# Mutations in a minibinder against an Acidobacteriota DUF5076 protein

The binder covers a surface formed by two strands, their adjoining loops and one face of a helix on the target, a DUF5076 domain-containing protein from an Acidobacteriota bacterium. All structures and outcomes here come from computational prediction, with nothing measured in an assay.

Target sequence: MVSGNKLKSELPIPSDVRSDKNARELIRAWAAHHGLHCSLSVDNWGENERIGWGILLTDIVRHVADAMQQQKGWDKSETIHEIRRVFNAELDSPTADPSGKLHRPQ

Starting sequence of the 79-residue binder: NNDVYVLHVERSNFDAGVSYDPEANVVRAEIDDEEVEVDLDEADLEPDEDDFRQYRFRYRGNTYGVRVESSGFAYVGKR

Backbone model:
Amino acid sequence: MVSGNKLKSELPIPSDVRSDKNARELIRAWAAHHGLHCSLSVDNWGENERIGWGILLTDIVRHVADAMQQQKGWDKSETIHEIRRVFNAELDSPTADPSGKLHRPQ
Amino acid sequence: NNDVYVLHVERSNFDAGVSYDPEANVVRAEIDDEEVEVDLDEADLEPDEDDFRQYRFRYRGNTYGVRVESSGFAYVGKR
Repeated sequence: MVSGNKLKSELPIPSDVRSDKNARELIRAWAAHHGLHCSLSVDNWGENERIGWGILLTDIVRHVADAMQQQKGWDKSETIHEIRRVFNAELDSPTADPSGKLHRPQ
Repeated sequence: NNDVYVLHVERSNFDAGVSYDPEANVVRAEIDDEEVEVDLDEADLEPDEDDFRQYRFRYRGNTYGVRVESSGFAYVGKR
């Protein structure tokens, strides 16, 4: 069996998203083949694209910290601090280089 | 106007275990579905950071980065 539209381990679309006809997917991320594989919607904020990605990533970090507190009881500020430390270390001296390609849908 | 950028980063940590053995000073990681042992005494040292050590090594013609945290947690990725 092959489903071209959905994988078994796919995360659900949040329920509120389906009611917004203008909703659009910004990031899809998968762990596969010993790596991170992403599809990124680009050019979402025009001249402010860099700032937009900064906000998006920061919002995700804060909600990861919320989830870790709920799941493991870890302090939110400590979680954010550690994520920020590793984030900056990887940006300053990356242990891996991504490869990527721009697709232009018709 | 929604162009899509498709990317990947090969990094053992996302779906395979990476471990550090402090007695042998060896990192073990899964690369190309094989367990690879990296002797950090023989790997090329890169500039240090306060809380971790960073190295590079070659495996089957590719260069990989390794970072080891002071806690012993290790990251391995393909450059």

The binder's first strand lies between the target's Leu36–Val42 and Ser99–His103 segments, forming backbone hydrogen bonds with both. Its later strands meet the target's helix around Arg85–Glu90 and the loop through Thr95. Each mutant is compared with the parent, the best design so far, and all mutations are in the binder.

## His8Leu, Val9Tyr, Phe14Ser and Tyr75Ile

His8 packs on target His37 and pairs through its backbone with Ser99. Val9 pairs with target Leu36 and touches Pro98, Phe14 rests on target Ala31, Gly35 and Leu36, and Tyr75 grazes the target's helix and Thr95.

The mutant ranks far lower, with no reliable placement on the target. Crowding at position 9 or lost packing at 8 or 14 could contribute, but the effects cannot be separated.

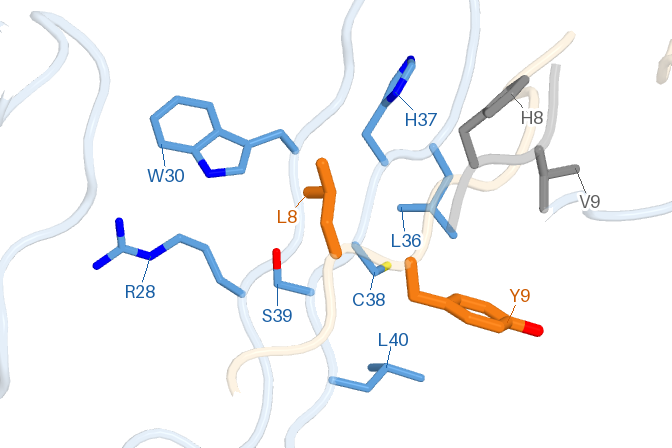
Val9Tyr and His8Leu, overlaid on the parent's pose near target Leu36, His37 and Cys38, with old side chains gray, new ones orange and target residues blue. These views use one predicted model apiece and draw its polar contacts as dashes; the text follows the consensus of the predictions, so the two can differ.

## Ser70Asp

Ser70 sits in a binder loop, without lasting target contact.

Aspartate here ranks lower and leaves the binding mode uncertain. Contacts offer no explanation, though the added charge might disturb the loop.

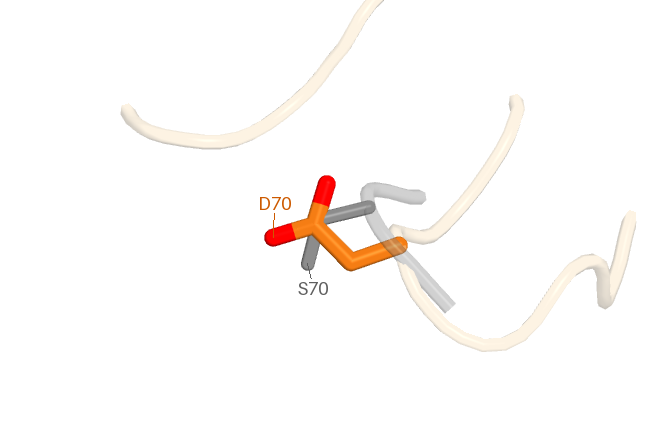
Ser70Asp, with no target residue near enough to draw.

## Asp3Trp and Phe52Arg

Asp3, just before the first strand, pairs with target Val42, touches Leu102 and forms a salt bridge with Arg104. Phe52, in the sixth strand, packs on target Ala89.

The pair ranks lower, and the model settles on no clear complex. Giving up a salt bridge and an aromatic contact may go uncompensated in this parent.

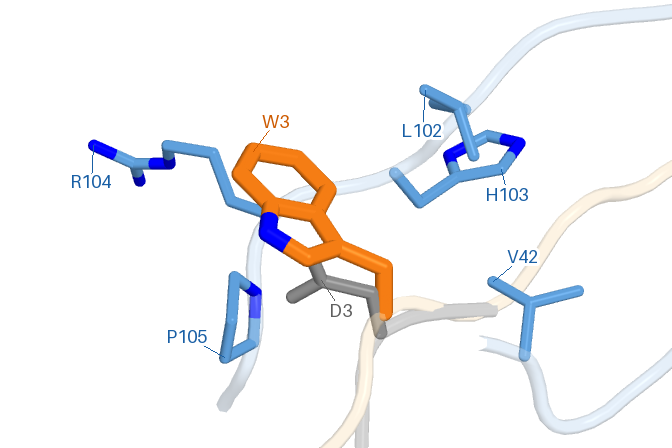
Asp3Trp beside target Val42, Leu102, Arg104 and Pro105.

## Val6Glu and Leu7Phe

These neighbors point to opposite faces of the first strand. Val6 pairs with target Lys101 and packs on His103, while Leu7 pairs with target Cys38 and packs on it and Leu40.

This mutant ranks higher and becomes the parent. Both backbone pairings persist, Glu6 adds a hydrogen bond to target His103, and Phe7 keeps leucine's partners. A polar group by the histidine and a larger nonpolar surface opposite could each help.

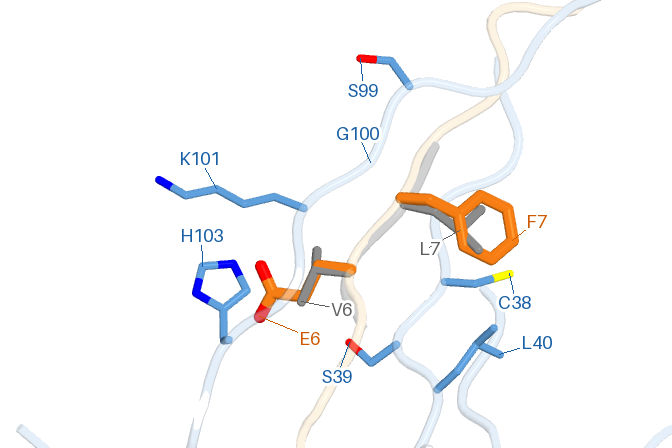
Leu7Phe and Val6Glu among target Cys38, Leu40, Lys101 and His103.

## Asn2Arg and Gly65Ser

Asn2, in the binder's N-terminal tail, hydrogen-bonds to target Ser41 and Asn44 and touches Val42. Gly65, in the seventh strand, pairs with target Thr95.

Together the mutations rank far lower, yielding no dependable pose. A side chain at 65 might obstruct the close backbone approach, although serine is not tested alone.

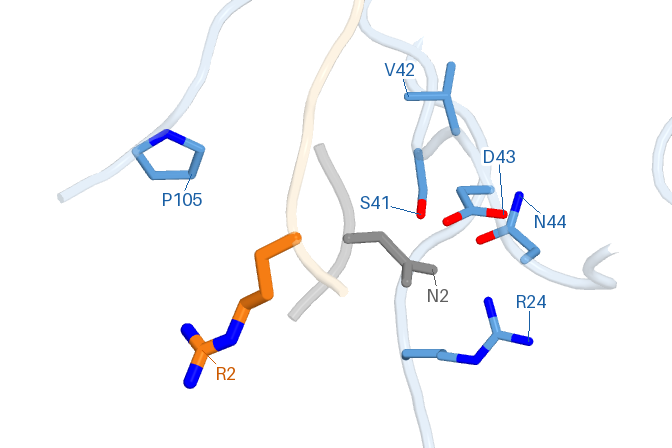
Asn2Arg near target Arg24, Ser41, Val42 and Asn44.

## Val66Thr

Val66, also in the seventh strand, only brushes target Thr95.

With threonine, the design ranks lower and its docking is uncertain. The two residues are similar in shape, so the cost may come from putting a hydroxyl where the binder's fold prefers a methyl group.

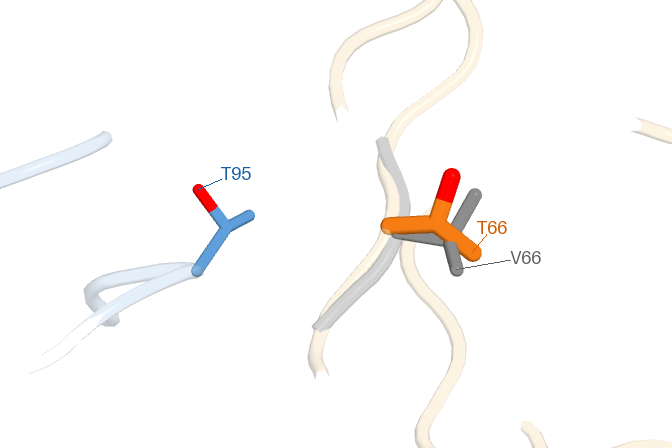
Val66Thr next to target Thr95.

## Glu6Met and Glu10Leu

Both glutamates lie in the first strand. Glu6 pairs with target Lys101 and hydrogen-bonds to His103, whereas Glu10 skims target His34, Gly35 and Ala96.

The double mutant ranks far lower and lacks a credible pose. Methionine cannot reproduce the carboxylate's hydrogen bond, but losing the charge at position 10 may matter as well.

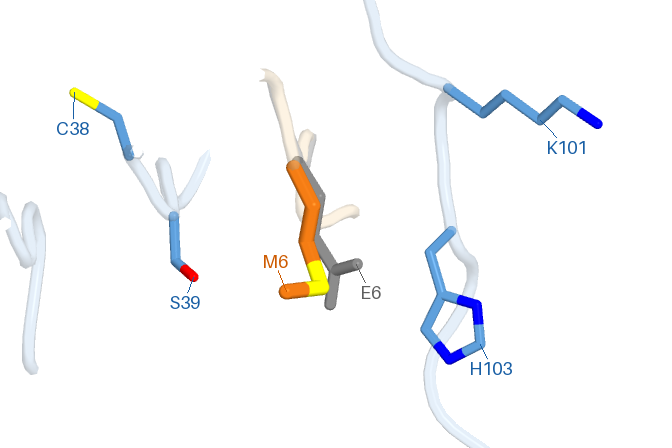
Glu6Met near target Ser39, Lys101 and His103.

## Asn2Arg, Asp3Trp, Phe52Arg and Val76Ile

Asn2 hydrogen-bonds to target Ser41 and Asn44, Asp3 forms its salt bridge with target Arg104, and Phe52 lies on target Ala89. Val76, in the eighth strand, makes no regular target contact.

The combination ranks higher, and all four mutations are carried forward. Trp3 keeps the backbone pairing and spreads across target Val42 and Leu102–Pro105. Arg2 hydrogen-bonds to target Ser41 and the Glu25 backbone, despite nearby positive Arg24. Arg52 stays on target Ala89 and adds a salt bridge with Asp92, while Ile76 remains off the interface.

Three of these mutations appeared earlier in lower-ranking mutants, so their value seems to depend on the surrounding sequence. Arginine's tolerance here also strengthens the suspicion against Gly65Ser.

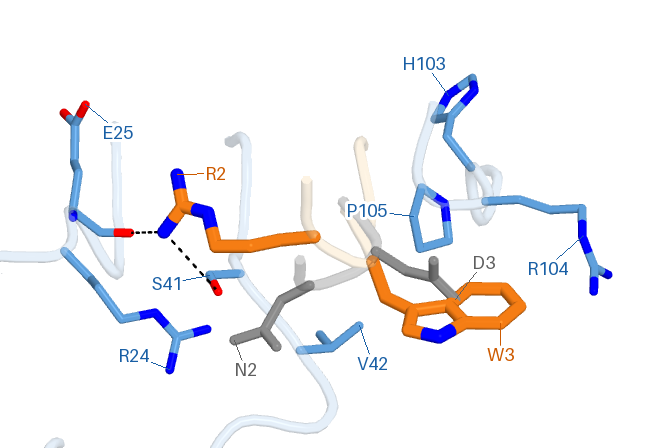
Asp3Trp and Asn2Arg among target Arg24, Glu25, Ser41, Val42, Arg104 and Pro105.

## Tyr5Leu and His8Leu

In the first strand, Tyr5 pairs with target Leu40 and packs on it and Gly100–Leu102. His8 contacts target His37 and Ser99.

Placing leucine at both ranks far lower, with no well-defined complex. Flat rings may fit these sites better than branched chains, though either mutation could be responsible.

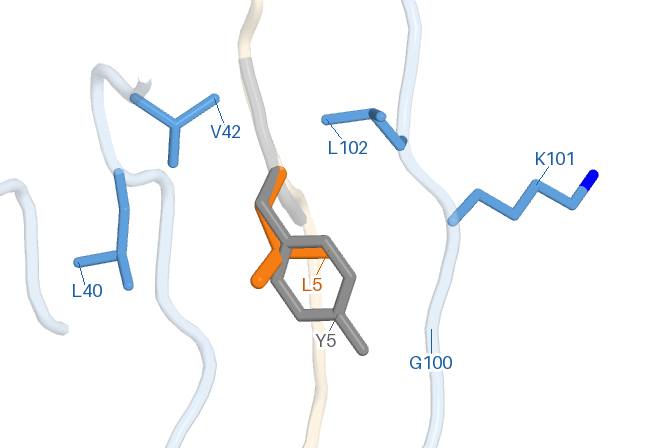
Tyr5Leu beside target Leu40, Gly100, Lys101 and Leu102.

## Ala16Gly and Glu49Lys

Ala16, in a loop, lightly touches target His34. Glu49, in the fifth strand, has no persistent target partner.

The result ranks higher and replaces the parent. Neither new residue holds a target contact, though binder Glu30 now packs on target His34 and binder Arg79 on target Asp97. The gain may be indirect, through loop geometry or charge balance.

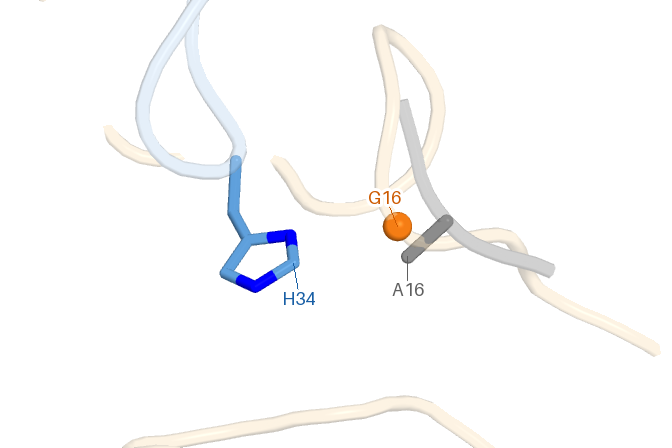
Ala16Gly near target His34.

## Glu10Arg

Glu10 ends the first strand, in marginal contact with target His34, Gly35 and Ala96.

Reversing its charge ranks far lower. Arg10 merely grazes target His33–Gly35, but binder His8 loses its backbone pairing with target Ser99, and binder Phe14 leaves target Gly35. Arginine may unsettle the neighboring interface, perhaps by repelling binder Arg11.

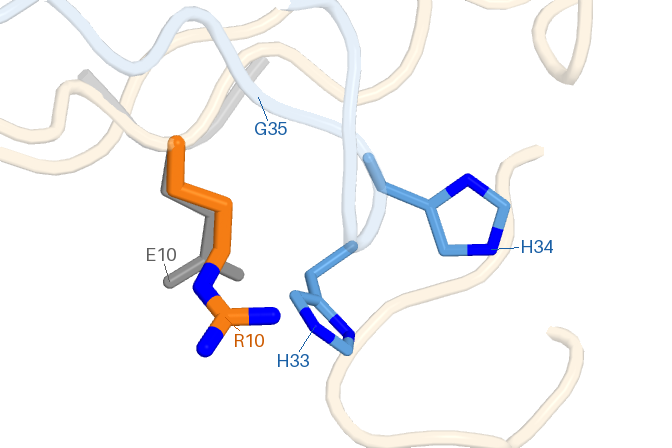
Glu10Arg beside target His33, His34 and Gly35.

## Asn1Val and Trp3Thr

Asn1 hydrogen-bonds to the backbone of target Gln106. Trp3 covers target Val42, Asp43 and Leu102–Pro105.

This pair ranks far lower. Val1 only skims target Pro105, and Thr3 retains target Val42 alone. Threonine probably cannot span the two target segments as the indole does, although the lost terminal hydrogen bond may contribute.

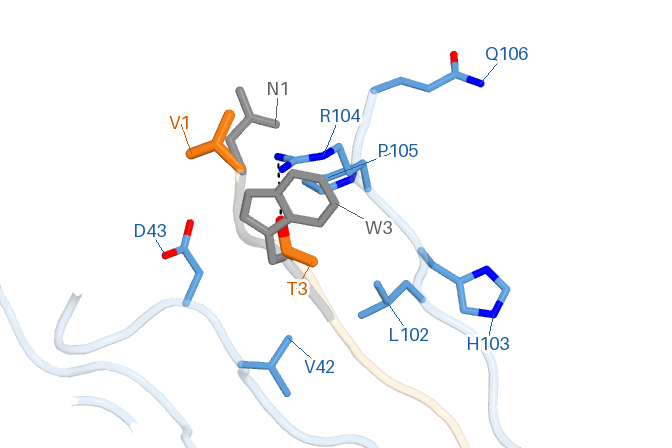
Trp3Thr and Asn1Val near target Val42, Leu102, Arg104, Pro105 and Gln106.

## His8Met

His8 lies against target His37, with its backbone bonded to Ser99.

The methionine mutant ranks far lower. Met8 still packs on target His37, but the Ser99 pairing disappears. Histidine's compact polar ring may help hold the backbone in position, which would also fit both mutants containing His8Leu.

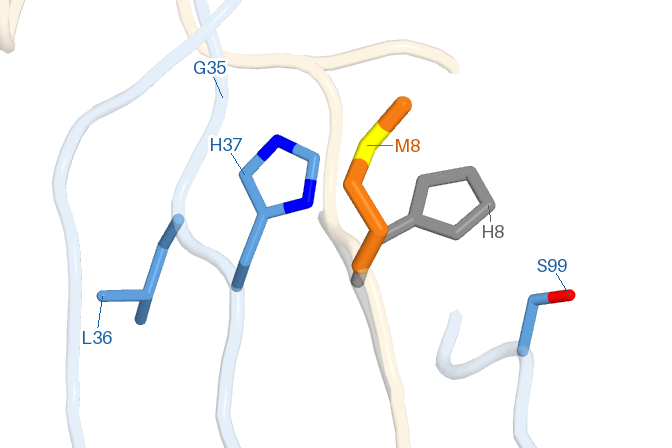
His8Met with target His37 and Ser99.

## Asp15Glu and Gly77Tyr

Asp15, in the loop after the first strand, packs on and hydrogen-bonds to target His34. Gly77, in the eighth strand, lies loosely against target Thr95 and Ala96.

The enlarged pair ranks far lower. Glu15 trades target His34 for Ala31, and Tyr77 packs on target Thr95. Binder Arg11 loses its salt bridge to target Glu90, and binder His8 its pairing with target Ser99. Extra bulk at either site may shift the interface.

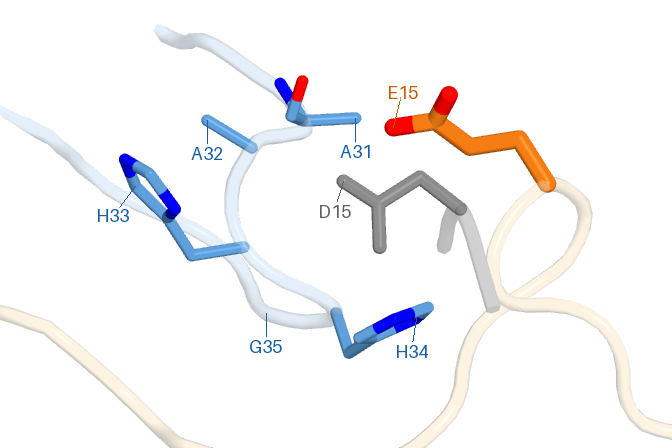
Asp15Glu beside target Ala31, His33 and His34.

## Pro47Val

Pro47 sits in the fifth strand and has no consistent contact with the target.

Valine ranks higher, giving a new parent. Val47 only brushes target Ser93, but binder Asp51 gains a salt bridge with target Arg85, and binder Asp50 no longer sits close to like-charged target Asp92. Valine suits strands and restores the backbone NH that proline lacks, so it may reposition this acidic stretch.

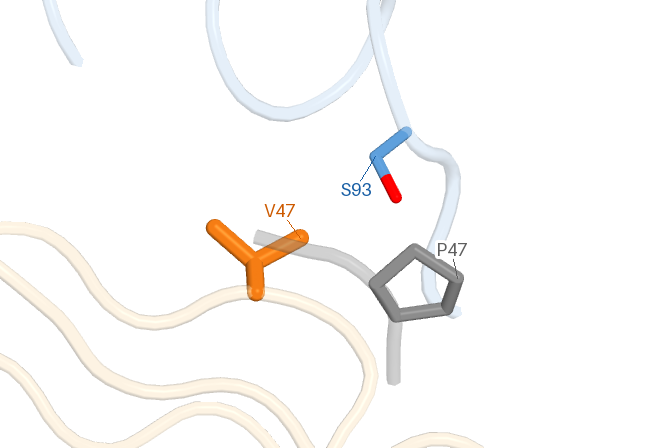
Pro47Val near target Ser93, with the parent overlaid on the mutant's pose.

## Asn1Asp

In this parent, the terminal Asn1 makes only glancing contact with target Pro105 and Gln106.

The mutant ranks about level, so the parent stays. Asp1 touches the same residues just as lightly, suggesting that this tip is indifferent to amide or acid.

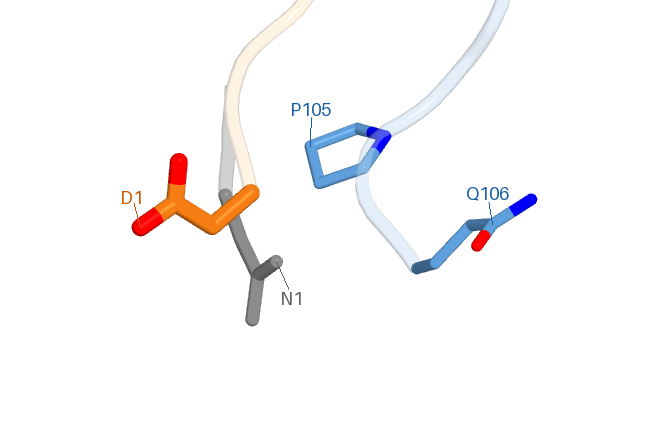
Asn1Asp by target Pro105 and Gln106.

## Phe7Arg and Arg67Lys

Phe7 pairs with target Cys38 and packs on Leu36, Cys38 and Leu40. Arg67, in the seventh strand, packs on target Ala89 and Thr95, hydrogen-bonds to the Ala89 and Ser93 backbones, and forms a salt bridge with Glu90.

This mutant ranks far lower and cannot be placed reliably. Arginine likely suits the nonpolar patch poorly, and lysine offers fewer hydrogen-bonding options than a guanidinium group. Their shares are unresolved.

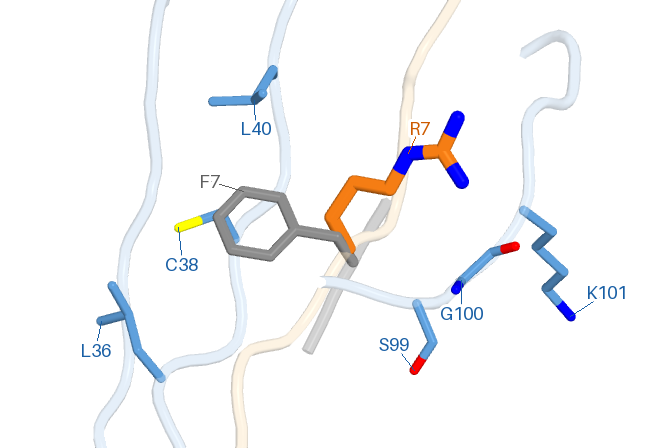
Phe7Arg among target Leu36, Cys38 and Leu40.

## Tyr75Ile

Tyr75, in the eighth strand, lightly contacts target Val86, Glu90 and Thr95.

On its own, Tyr75Ile ranks higher and is kept. Ile75 grazes only target Thr95, while binder Tyr5 regains packing on target Leu40 and binder Asp15 loses its bonds to the target backbone. A smaller, strand-favoring residue may let the binder settle better. The first mutant's drop therefore probably came from its other mutations.

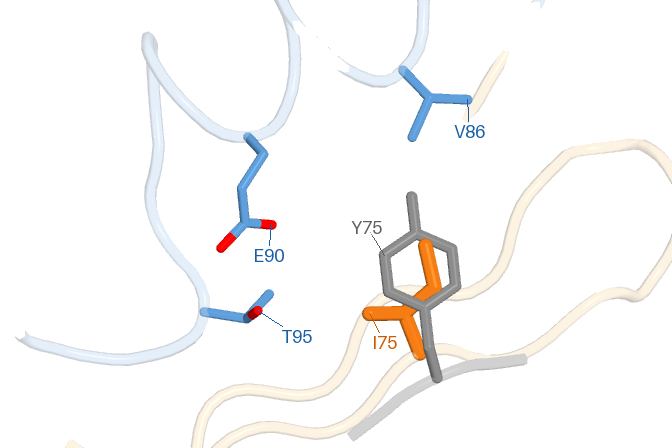
Tyr75Ile near target Val86, Glu90 and Thr95.

## The resulting design

The best design carries Asn2Arg, Asp3Trp, Val6Glu, Leu7Phe, Ala16Gly, Pro47Val, Glu49Lys, Phe52Arg, Tyr75Ile and Val76Ile. It ranks far higher than the start, and its interface is predicted with confidence.

Final sequence: NRWVYEFHVERSNFDGGVSYDPEANVVRAEIDDEEVEVDLDEADLEVDKDDRRQYRFRYRGNTYGVRVESSGFAIIGKR

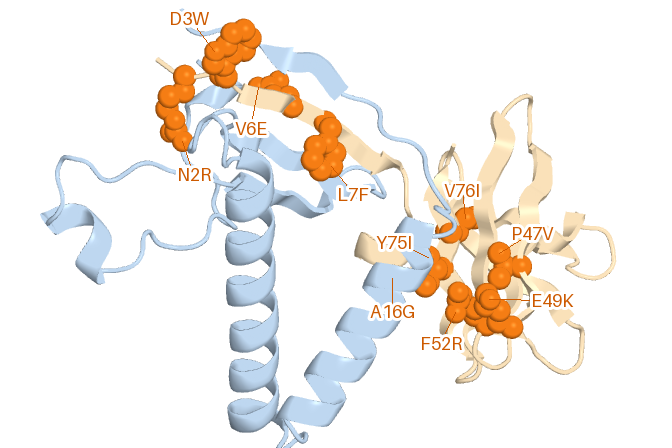
The final complex, with the target pale blue, the binder pale orange and side chains that differ from the start as orange spheres.

## What this target wants

The predictions favor a binder strand paired along both edges with the target. They favor a broad aromatic at binder position 3, spanning target Val42 and Leu102–Pro105, tyrosine at 5 against target Gly100–Leu102, and a large nonpolar residue at 7 against target Leu36, Cys38 and Leu40. On the opposite face, glutamate at 6 and histidine at 8 suit the target's histidines. Apart from position 8, these preferences rest on combined mutations.

Around the target's helix, the favored design pairs binder Arg11 and Arg67 with target Glu90, and binder Asp51 and Glu69 with target Arg85. Binder Asp15 holds target His34, and binder Gly65 lies against target Thr95. Branched nonpolar residues are preferred at binder positions 47, 66 and 75, despite little direct contact.

The clearest mutations to avoid are His8Met and Glu10Arg, followed by Val66Thr and Ser70Asp. With less certainty, the predictions also discourage threonine at 3, a charge at 7, and added bulk at 15, 65 or 77.